# Reading an antibody interface on a Vibrio thiol:disulfide interchange protein

The surface this antibody Fv covers on the Vibrio thiol:disulfide interchange protein is made up of several loops, with neighbouring stretches of helix and strand. All structures and binding effects described here are model predictions, not experimental findings.

Target: AQDSMIEFKAPNEKYAITVFTDITCGYCVRLHSQIKEYNDLGITVRYLAYPRQGPQGQVADQMAAIWCSNDPKAAMHDAKVNRKTITADKDIAQCQKTIAQHYMLGHELGISGTPAIFLPNGEMVGGYLPAPQLLQRLQATQ

Starting binder: VH: EVQLVQSGAEVKKPGASVKVSCKASGYTFTRFSMYWVRQAPGQGLEWIGEIIPFNGLTNFNEKFKSRATLTVDTSTSTAYLELSSLRSEDTAVYYCARDDPFDYWGQGTLVTVSS VL: DIQMTQSPSSLSASVGDRVTITCKASQNDDIQVAWFQQKPGKAPKGLIYSNSVLESGVPSRFSGSGSGTDFTLTISSLQPEDFATYYCQQEFSFLWTFGQGTKVEIK

Predicted starting complex, target first:
């Protein structure tokens, strides 16, 4: 699964979290707009796709276009922050399968919304948690 | 300053449709989703759905999905909610709110459905 | 779908009282919760997000806490302008679900 994630790596990584995200979800957008704050506190953020409409549909296709972009990190930023429609750079069919696989993983893990933040110890936080509060939570679980 | 100005009150008969407008100013309209929420008299808040103005992507409360249409006109920075097949229980104040999240709200539009 | 249930539905209190409002989630997803204040005839106003983070300009007498399924909003010393209806709202579900509201009235 790590090879198919979009990673925003902290320069001085202390923790890594995995976030199931939907590009249209407002709190997912807020989390992403604060990505530098997470990274500055040593928190690497890895995205898995979890389109709220399901593994197929308009949002899933836009997320597949992000994953099939030559620069998925820049495309993720453009889709969430700049609200741009993303055009795939590669054959989208493989990325549509990737989005569906990410969705099925989230469904198997029982998540019922986005963002779903998974801590290194496997615990989940449901919803947006700002970087300072997330750091406190990460430190408490060491 | 961010403002969301909604259209005026409406009175409708059961079975009709209503279209409520929400004109935005003071920010880049295409950078934020627009939420729609309603509040029946004496009741709580109920989320209807959301729309991203730039590309028209929408998400709905399943309760409203078959009857609600969300659209935008980016040239006028205006969002629209259309609710069809109105029933008396659709009587409510309808609000638009900007997604950051729910940081700015319109003043509300009272829609009254009566025979 | 995660349902949010507030209690009490209403309460009466005097200026200076400590007021606690609770909100319970139907599933234990360790969710984050926002709190809103609404005065009659007005749109709601955000107070707290992510369980405990105050919105800009919100007085420090407001605080939020909670985890798991149980969340609280506390007003440490009630002021005249605090008589309003308060809503919790979950930040996690596919549906932005609000609690049914708690009306805080003057006694």
């Amino acid at each position: 699964a790590q090879d198919s994630m979009i990673e925003f790596k902290a320069p001085n990584e202390k923790y890594a979290i995995t976030v199931f995200t939907d590009i249209t979800c407002g709190y997912c957008v807020r989390l992403h707009s604060q990505i530098k704050e997470y990274n500055d506190l040593g928190i690497t953020v890895r995205y898995l796709a979890y389109p709220r409409q399901g593994p197929q549909g308009q949002v899933a296709d836009q997320m597949a276009a992000i994953w099939c972009s030559n620069d998925p990190k820049a495309a993720m930023h453009d889709a969430k922050v700049n609200r741009k429609t993303i055009t795939a750079d590669k054959d989208i069919a493989q990325c549509q399968k990737t989005i569906a696989q990410h969705y099925m993983l989230g469904h198997e893990l029982g998540i019922s919304g986005t963002p779903a933040i998974f801590l290194p110890n496997g615990e989940m936080v449901g919803g947006y948690l700002p970087a300072p509060q997330l750091l406190q939570r990460l430190q408490a679980t060491q | 300053e961010v403002q969301l100005v909604q259209s005026g009150a409406e009175v409708k008969k059961p079975g009709a449709s209503v279209k409520v407008s929400c004109k935005a100013s003071g920010y880049t309209f295409t950078r934020f989703s627009m939420y729609w929420v309603r509040q029946a008299p004496g009741q709580g808040l109920e989320w209807i759905g959301e729309i991203i103005p730039f590309n028209g992507l929408t998400n709905f409360n399943e309760k409203f999905k078959s009857r609600a249409t969300l659209t935008v006109d980016t040239s006028t920075s205006t969002a629209y909610l259309e609710l069809s097949s109105l029933r008396s229980e659709d009587t409510a104040v309808y609000y638009c709110a900007r997604d950051d999240p729910f940081d700015y709200w319109g003043q509300g539009t009272l829609v009254t459905v009566s025979s | 779908d995660i349902q949010m249930t507030q209690s009490p539905s209403s309460l009466s209190a005097s200026v200076g009282d400590r007021v606690t409002i609770t909100c319970k989630a139907s599933q234990n997803d360790d969710i984050q919760v926002a709190w809103f204040q609404q005065k009659p005839g007005k749109a709601p106003k955000g107070l707290i997000y992510s369980n405990s983070v105050l919105e800009s300009g919100v007085p420090s007498r407001f605080s939020g806490s909670g985890s798991g399924t149980d969340f609280t909003l506390t007003i440490s010393s009630l002021q005249p302008e605090d008589f309003a209806t308060y809503y919790c709202q979950q930040e996690f579900s596919f549906l932005w679900t609000f609690g049914q509201g708690t009306k805080v009235e003057i006694k």

Numbering runs sequentially along each chain, rather than by an antibody scheme. Binder residues are marked heavy or light, and all others belong to the target. Each candidate is compared with the parent sequence, the best design so far.

## CDR-L3 and its surroundings

Problem: Do light Y49L and light F94L leave predicted affinity intact?

Solution: Yes, it is about the same, and the parent sequence stays. Light 49, a framework position, trades target Tyr128 for Tyr27. Light Leu94 loses Tyr50 but still lies against Arg52, Ser112 and Gly113, so neither aromatic ring seems essential.

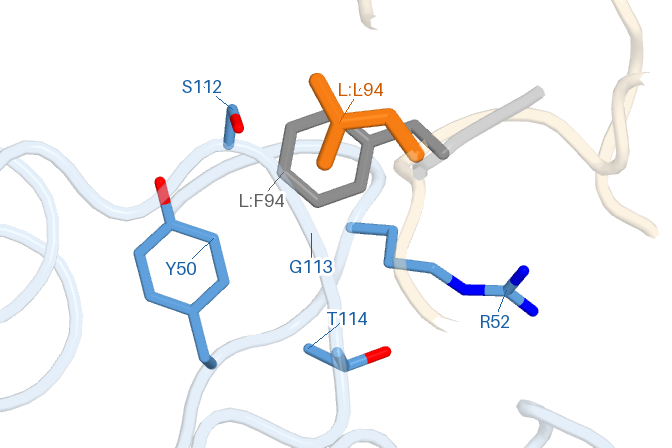
Light F94L near target Tyr50, Arg52 and Ser112, with the old side chain gray, the new one orange and the target blue. Only one of the repeated predictions is pictured each time, with dashes for its possible hydrogen bonds; a bond that most other predictions lack is treated as absent in the text.

Problem: Would a candidate with heavy F32D and light E91V be preferred over the parent sequence?

Solution: No, neither is predicted to bind better. Heavy 32 only grazes target Arg83 as either residue. Light Val91 rests against Tyr27 as the glutamate did, suggesting that this contact needs no negative charge.

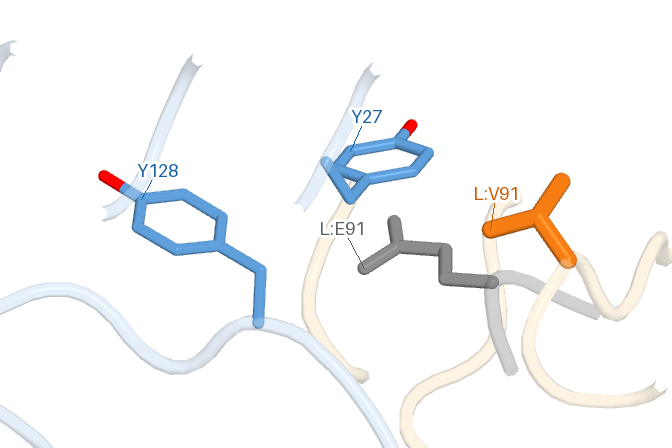
Light E91V with target Tyr27 and Tyr128.

Problem: If we introduce light F92V and light S93Y, should we expect improvement?

Solution: No, expect a large decline. Light Phe92 covers target Ser112 through Ala116, plus Met124, Gly126 and Gly127. Valine keeps the backbone hydrogen bond to Thr114 but packs only against the glycines, while light Tyr93 settles against Ser112. Light Asp29 also loses its hold on Met124 and Gly126. Packing lost without replacement is a plausible cause.

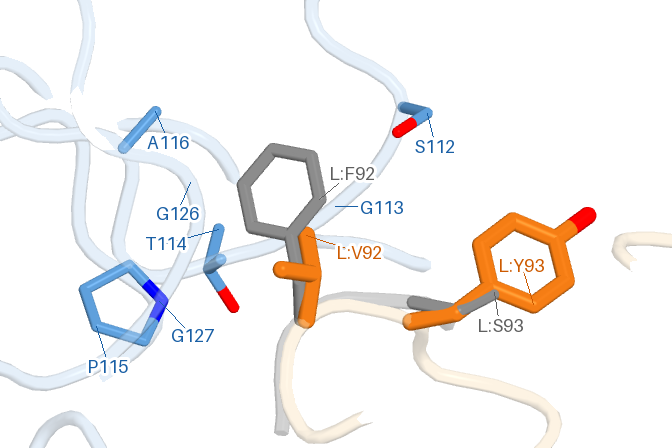
Light F92V and S93Y beside target Ser112 through Ala116, Gly126 and Gly127.

Problem: Do heavy R31K and light F94L bring about stronger predicted binding?

Solution: No, it roughly matches the parent sequence. Heavy 31 loses its backbone hydrogen bond to target Arg83, and light Leu94 retains only Arg52. Again, the ring at light 94 appears dispensable.

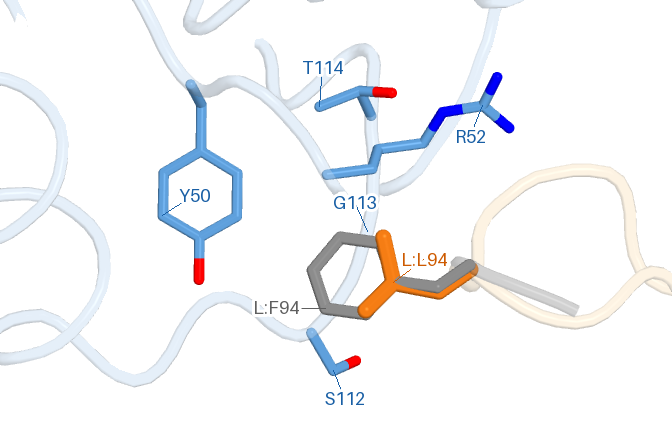
Light F94L with target Tyr50, Arg52 and Ser112 through Thr114.

Problem: Is the candidate with light F92S and light W96Y a stronger binder in the model?

Solution: No, it is about equivalent, so the starting design remains the parent sequence. Light Ser92 gives up much of the ring's packing but hydrogen-bonds to the backbone of target Gly113 and Pro115. Light 96, formerly packed against Cys25 and Tyr27, keeps Tyr27 and adds hydrogen bonds to Arg52 and the Gly26 backbone. These polar contacts may compensate for the missing phenylalanine.

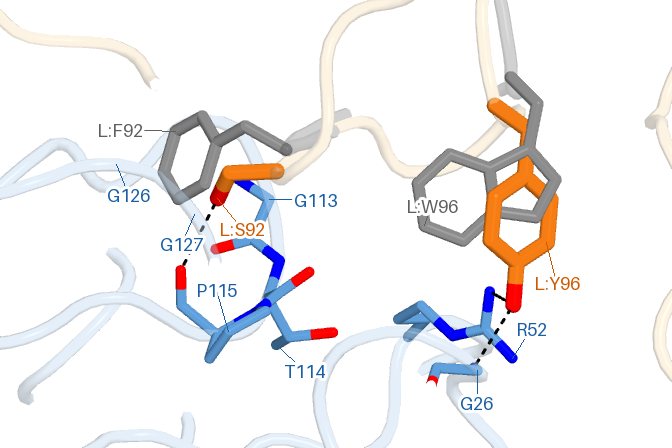
Light F92S and W96Y with target Gly26, Arg52, Gly113 and Pro115.

## Around target Arg83 and Tyr27

Problem: Would dropping the candidate with heavy R31K and light E91H mean missing a better binder?

Solution: Yes, it is predicted to bind better and becomes the parent sequence. Heavy Lys31 keeps the backbone hydrogen bond to target Arg83 and adds packing there. Light His91 meets Tyr27, as the glutamate did. However, heavy Asp99 loses its salt bridge to Arg83 and light Trp96 leaves Tyr27, so the contacts do not clearly explain the gain.

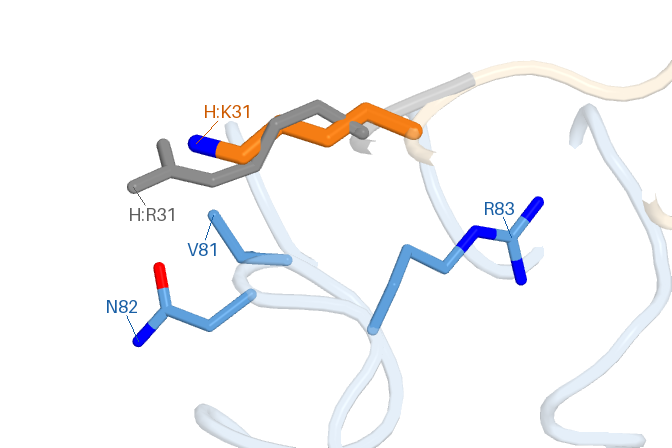
Heavy R31K beside target Val81, Asn82 and Arg83.

Problem: Do heavy F54E and heavy D100P leave predicted affinity intact?

Solution: Yes, it actually increases, and both mutations join the parent sequence. Heavy Glu54 still lies against target Arg83 and adds a salt bridge to Lys84, while heavy Ile52 and Asn55 gain contacts with Arg83. Heavy Pro100 packs against Gly26 and Tyr27, where aspartate merely brushed Arg30. Charge pairing and a stiffer CDR-H3 could both contribute.

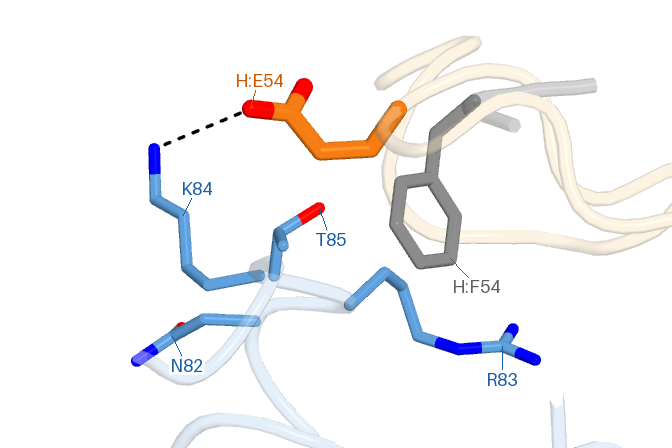
Heavy F54E beside target Asn82, Arg83, Lys84 and Thr85.

## The heavy and light loops across the site

Problem: Would a candidate with heavy P101G and light F92W be preferred over the parent sequence?

Solution: No, the parent sequence is predicted to bind better. Heavy Gly101 loses proline's packing on target Arg30 and may loosen the loop. Light Trp92 keeps most of phenylalanine's contacts, reaches Ile111 and hydrogen-bonds to Ser112, yet the pair still falls short.

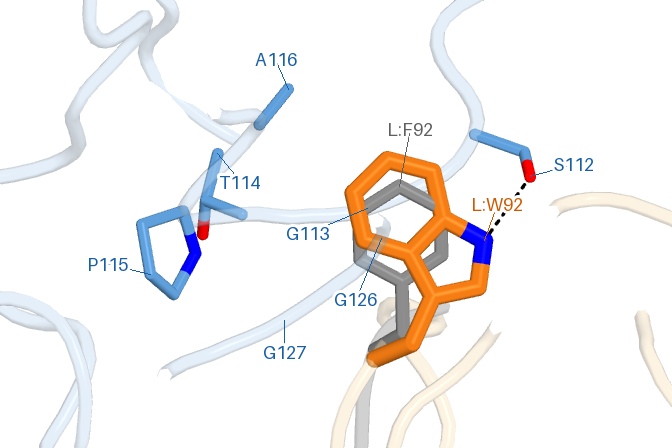
Light F92W against target Ser112 through Ala116, Gly126 and Gly127.

Problem: If we introduce heavy E54Y and light V53F, should we expect improvement?

Solution: No, expect a steep decline. Heavy Tyr54 touches target Arg83 and Lys84 but cannot form the salt bridge, and heavy Ile52 and Asn55 let go of Arg83. Light Phe53 adds Pro130 to valine's contact with Gln133. The lost charge pair probably matters, though the bulkier light residue may share responsibility.

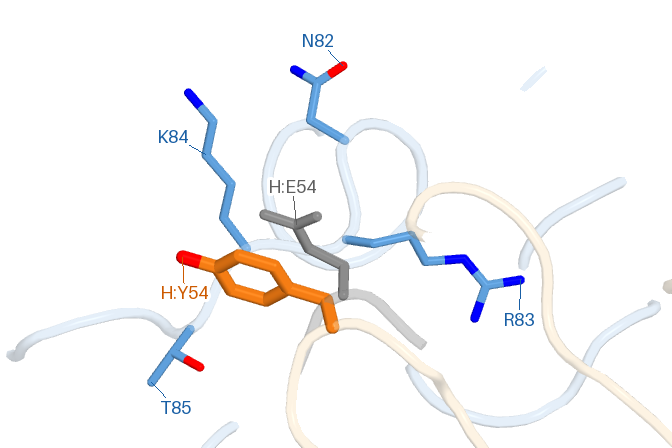
Heavy E54Y near target Arg83 and Lys84.

Problem: Do heavy P100S and light F92W bring about stronger predicted binding?

Solution: No, it weakens greatly. Heavy Ser100 keeps target Tyr27 and gains a backbone hydrogen bond to Arg30, but loses Gly26. Light Trp92 again adds Ile111, while light Asp29 releases Met124 and Gly126. Both tryptophan candidates also remove a CDR-H3 proline, so extra bulk and lost rigidity cannot be separated as causes.

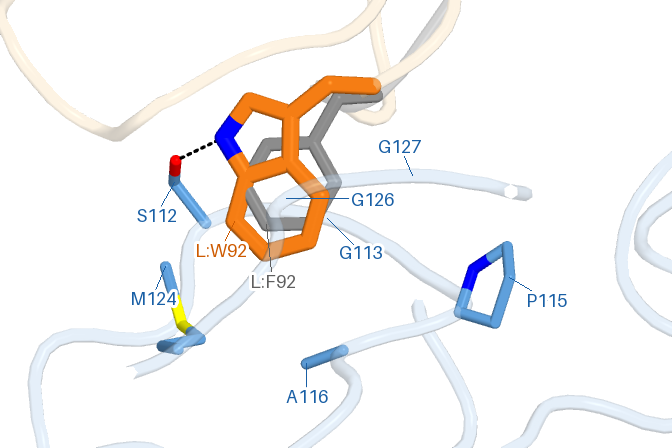
Light F92W with target Ser112, Pro115, Met124 and Gly126.

Problem: Is the candidate with heavy E54K and light D29L a stronger binder in the model?

Solution: No, it is far weaker. Heavy Lys54 replaces the salt bridge with a like charge near target Lys84. Light Leu29 loses aspartate's hydrogen bonds to Ser112 and Gly126 and its packing on Met124. Light Asp30 and Gln32 also lose their backbone-to-backbone bonds with Gly126, suggesting that CDR-L1 slips along the target strand.

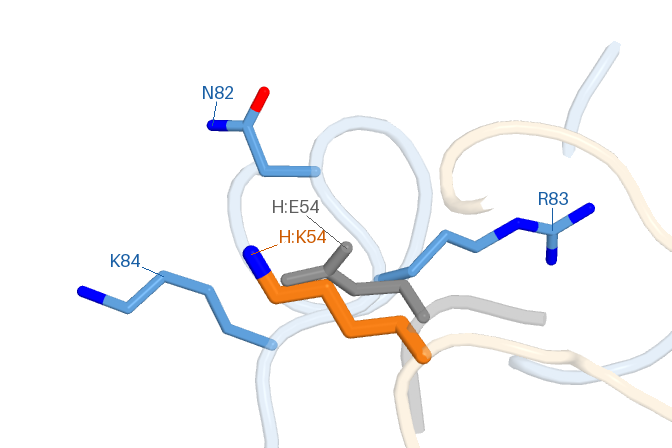
Heavy E54K beside target Asn82, Arg83 and Lys84.

Problem: Would dropping the candidate with heavy Y35N and light F92H mean missing a better binder?

Solution: No, predicted binding falls sharply. Heavy Asn35 loses tyrosine's hydrogen bond to the target Gly26 backbone, presumably because it is too short. Light His92 only skims Ser112, giving up both the broad packing and the Thr114 bond, with none of the replacement bonds that serine made.

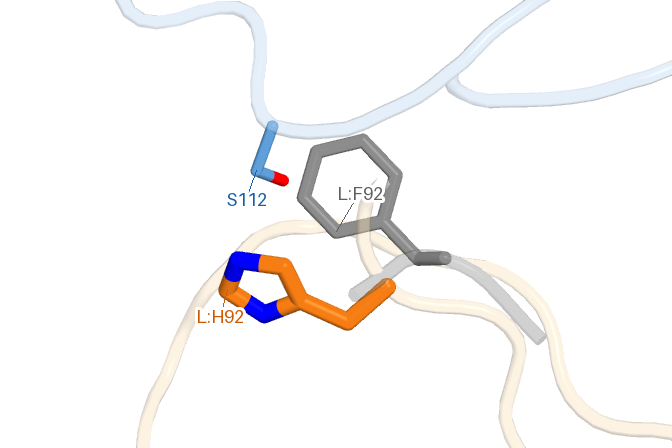
Light F92H near target Ser112, with the old binder laid onto the new pose.

## The light chain along target Met124 to Arg137

Problem: Do light S50F and light S93P leave predicted affinity intact?

Solution: No, it drops substantially. Light Phe50 exchanges serine's hydrogen bond to the target Tyr128 backbone for packing on Tyr128 and Leu129. Light Pro93 presses against Ser112, which serine hardly reached. Heavy Thr58 and Asn59 lose their bonds to Gln53, hinting that the whole Fv shifts.

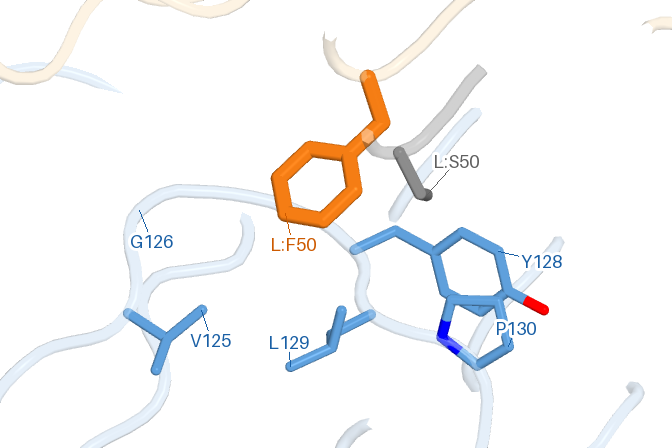
Light S50F near target Tyr128, Leu129 and Pro130.

Problem: Would a candidate with light D30G and light F94D be preferred over the parent sequence?

Solution: No, the parent sequence is predicted to bind better. Light Gly30 keeps the backbone bond to target Gly126 but loses the salt bridge to Arg137. Light Asp94 stays against Arg52 and adds a backbone bond to Ser112. The missing salt bridge is a likely cause, although aspartate at light 94 may also cost something.

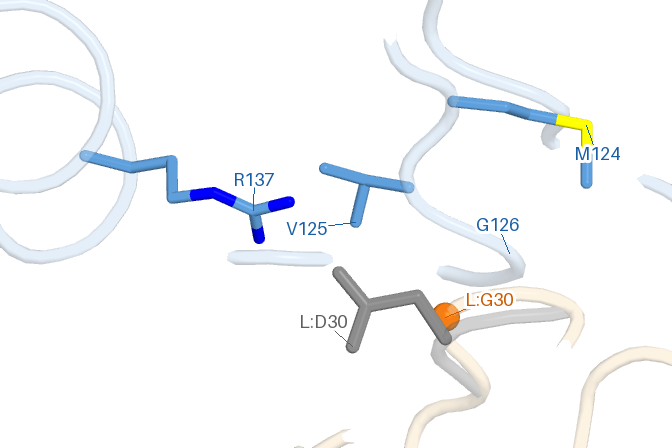
Light D30G with target Met124, Val125, Gly126 and Arg137.

## What the target wants from a binder

The best design carries heavy R31K, F54E and D100P with light E91H. It is predicted to bind far better than the starting design, with a confidently modelled interface.

Final binder: VH: EVQLVQSGAEVKKPGASVKVSCKASGYTFTKFSMYWVRQAPGQGLEWIGEIIPENGLTNFNEKFKSRATLTVDTSTSTAYLELSSLRSEDTAVYYCARDPPFDYWGQGTLVTVSS VL: DIQMTQSPSSLSASVGDRVTITCKASQNDDIQVAWFQQKPGKAPKGLIYSNSVLESGVPSRFSGSGSGTDFTLTISSLQPEDFATYYCQQHFSFLWTFGQGTKVEIK

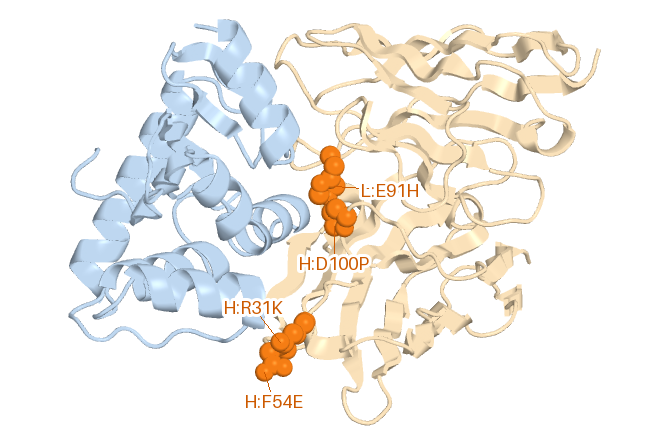
The final complex, with the target pale blue, the binder pale orange and the side chains that differ from the start as orange spheres.

Because mutations come in pairs, single-position preferences are inferences. The predictions favor acidic side chains facing the target's basic residues: heavy Glu54 at Lys84, heavy Glu50 at Arg52 and light Asp30 at Arg137. Around Gly26, Tyr27 and Arg30, they favor prolines at heavy 100 and 101, the long hydrogen-bond donor heavy Tyr35, and light His91, which arrives together with heavy Lys31 at Arg83.

On the light side, they favor Phe92 across the target's Ser112 to Ala116 stretch, although serine serves about as well when paired with light Tyr96. They also favor light Asp29, Asp30 and Gln32 bonded to the Gly126 backbone, and a small polar residue at light 50. Light 49 and 94 tolerate leucine in the starting design.

The changes to avoid are those found in candidates with weaker predicted binding: removing the acid at heavy 54, light 29 or light 30, replacing either CDR-H3 proline, shortening heavy 35, putting valine, histidine or tryptophan at light 92, and enlarging light 50, 53 or 93.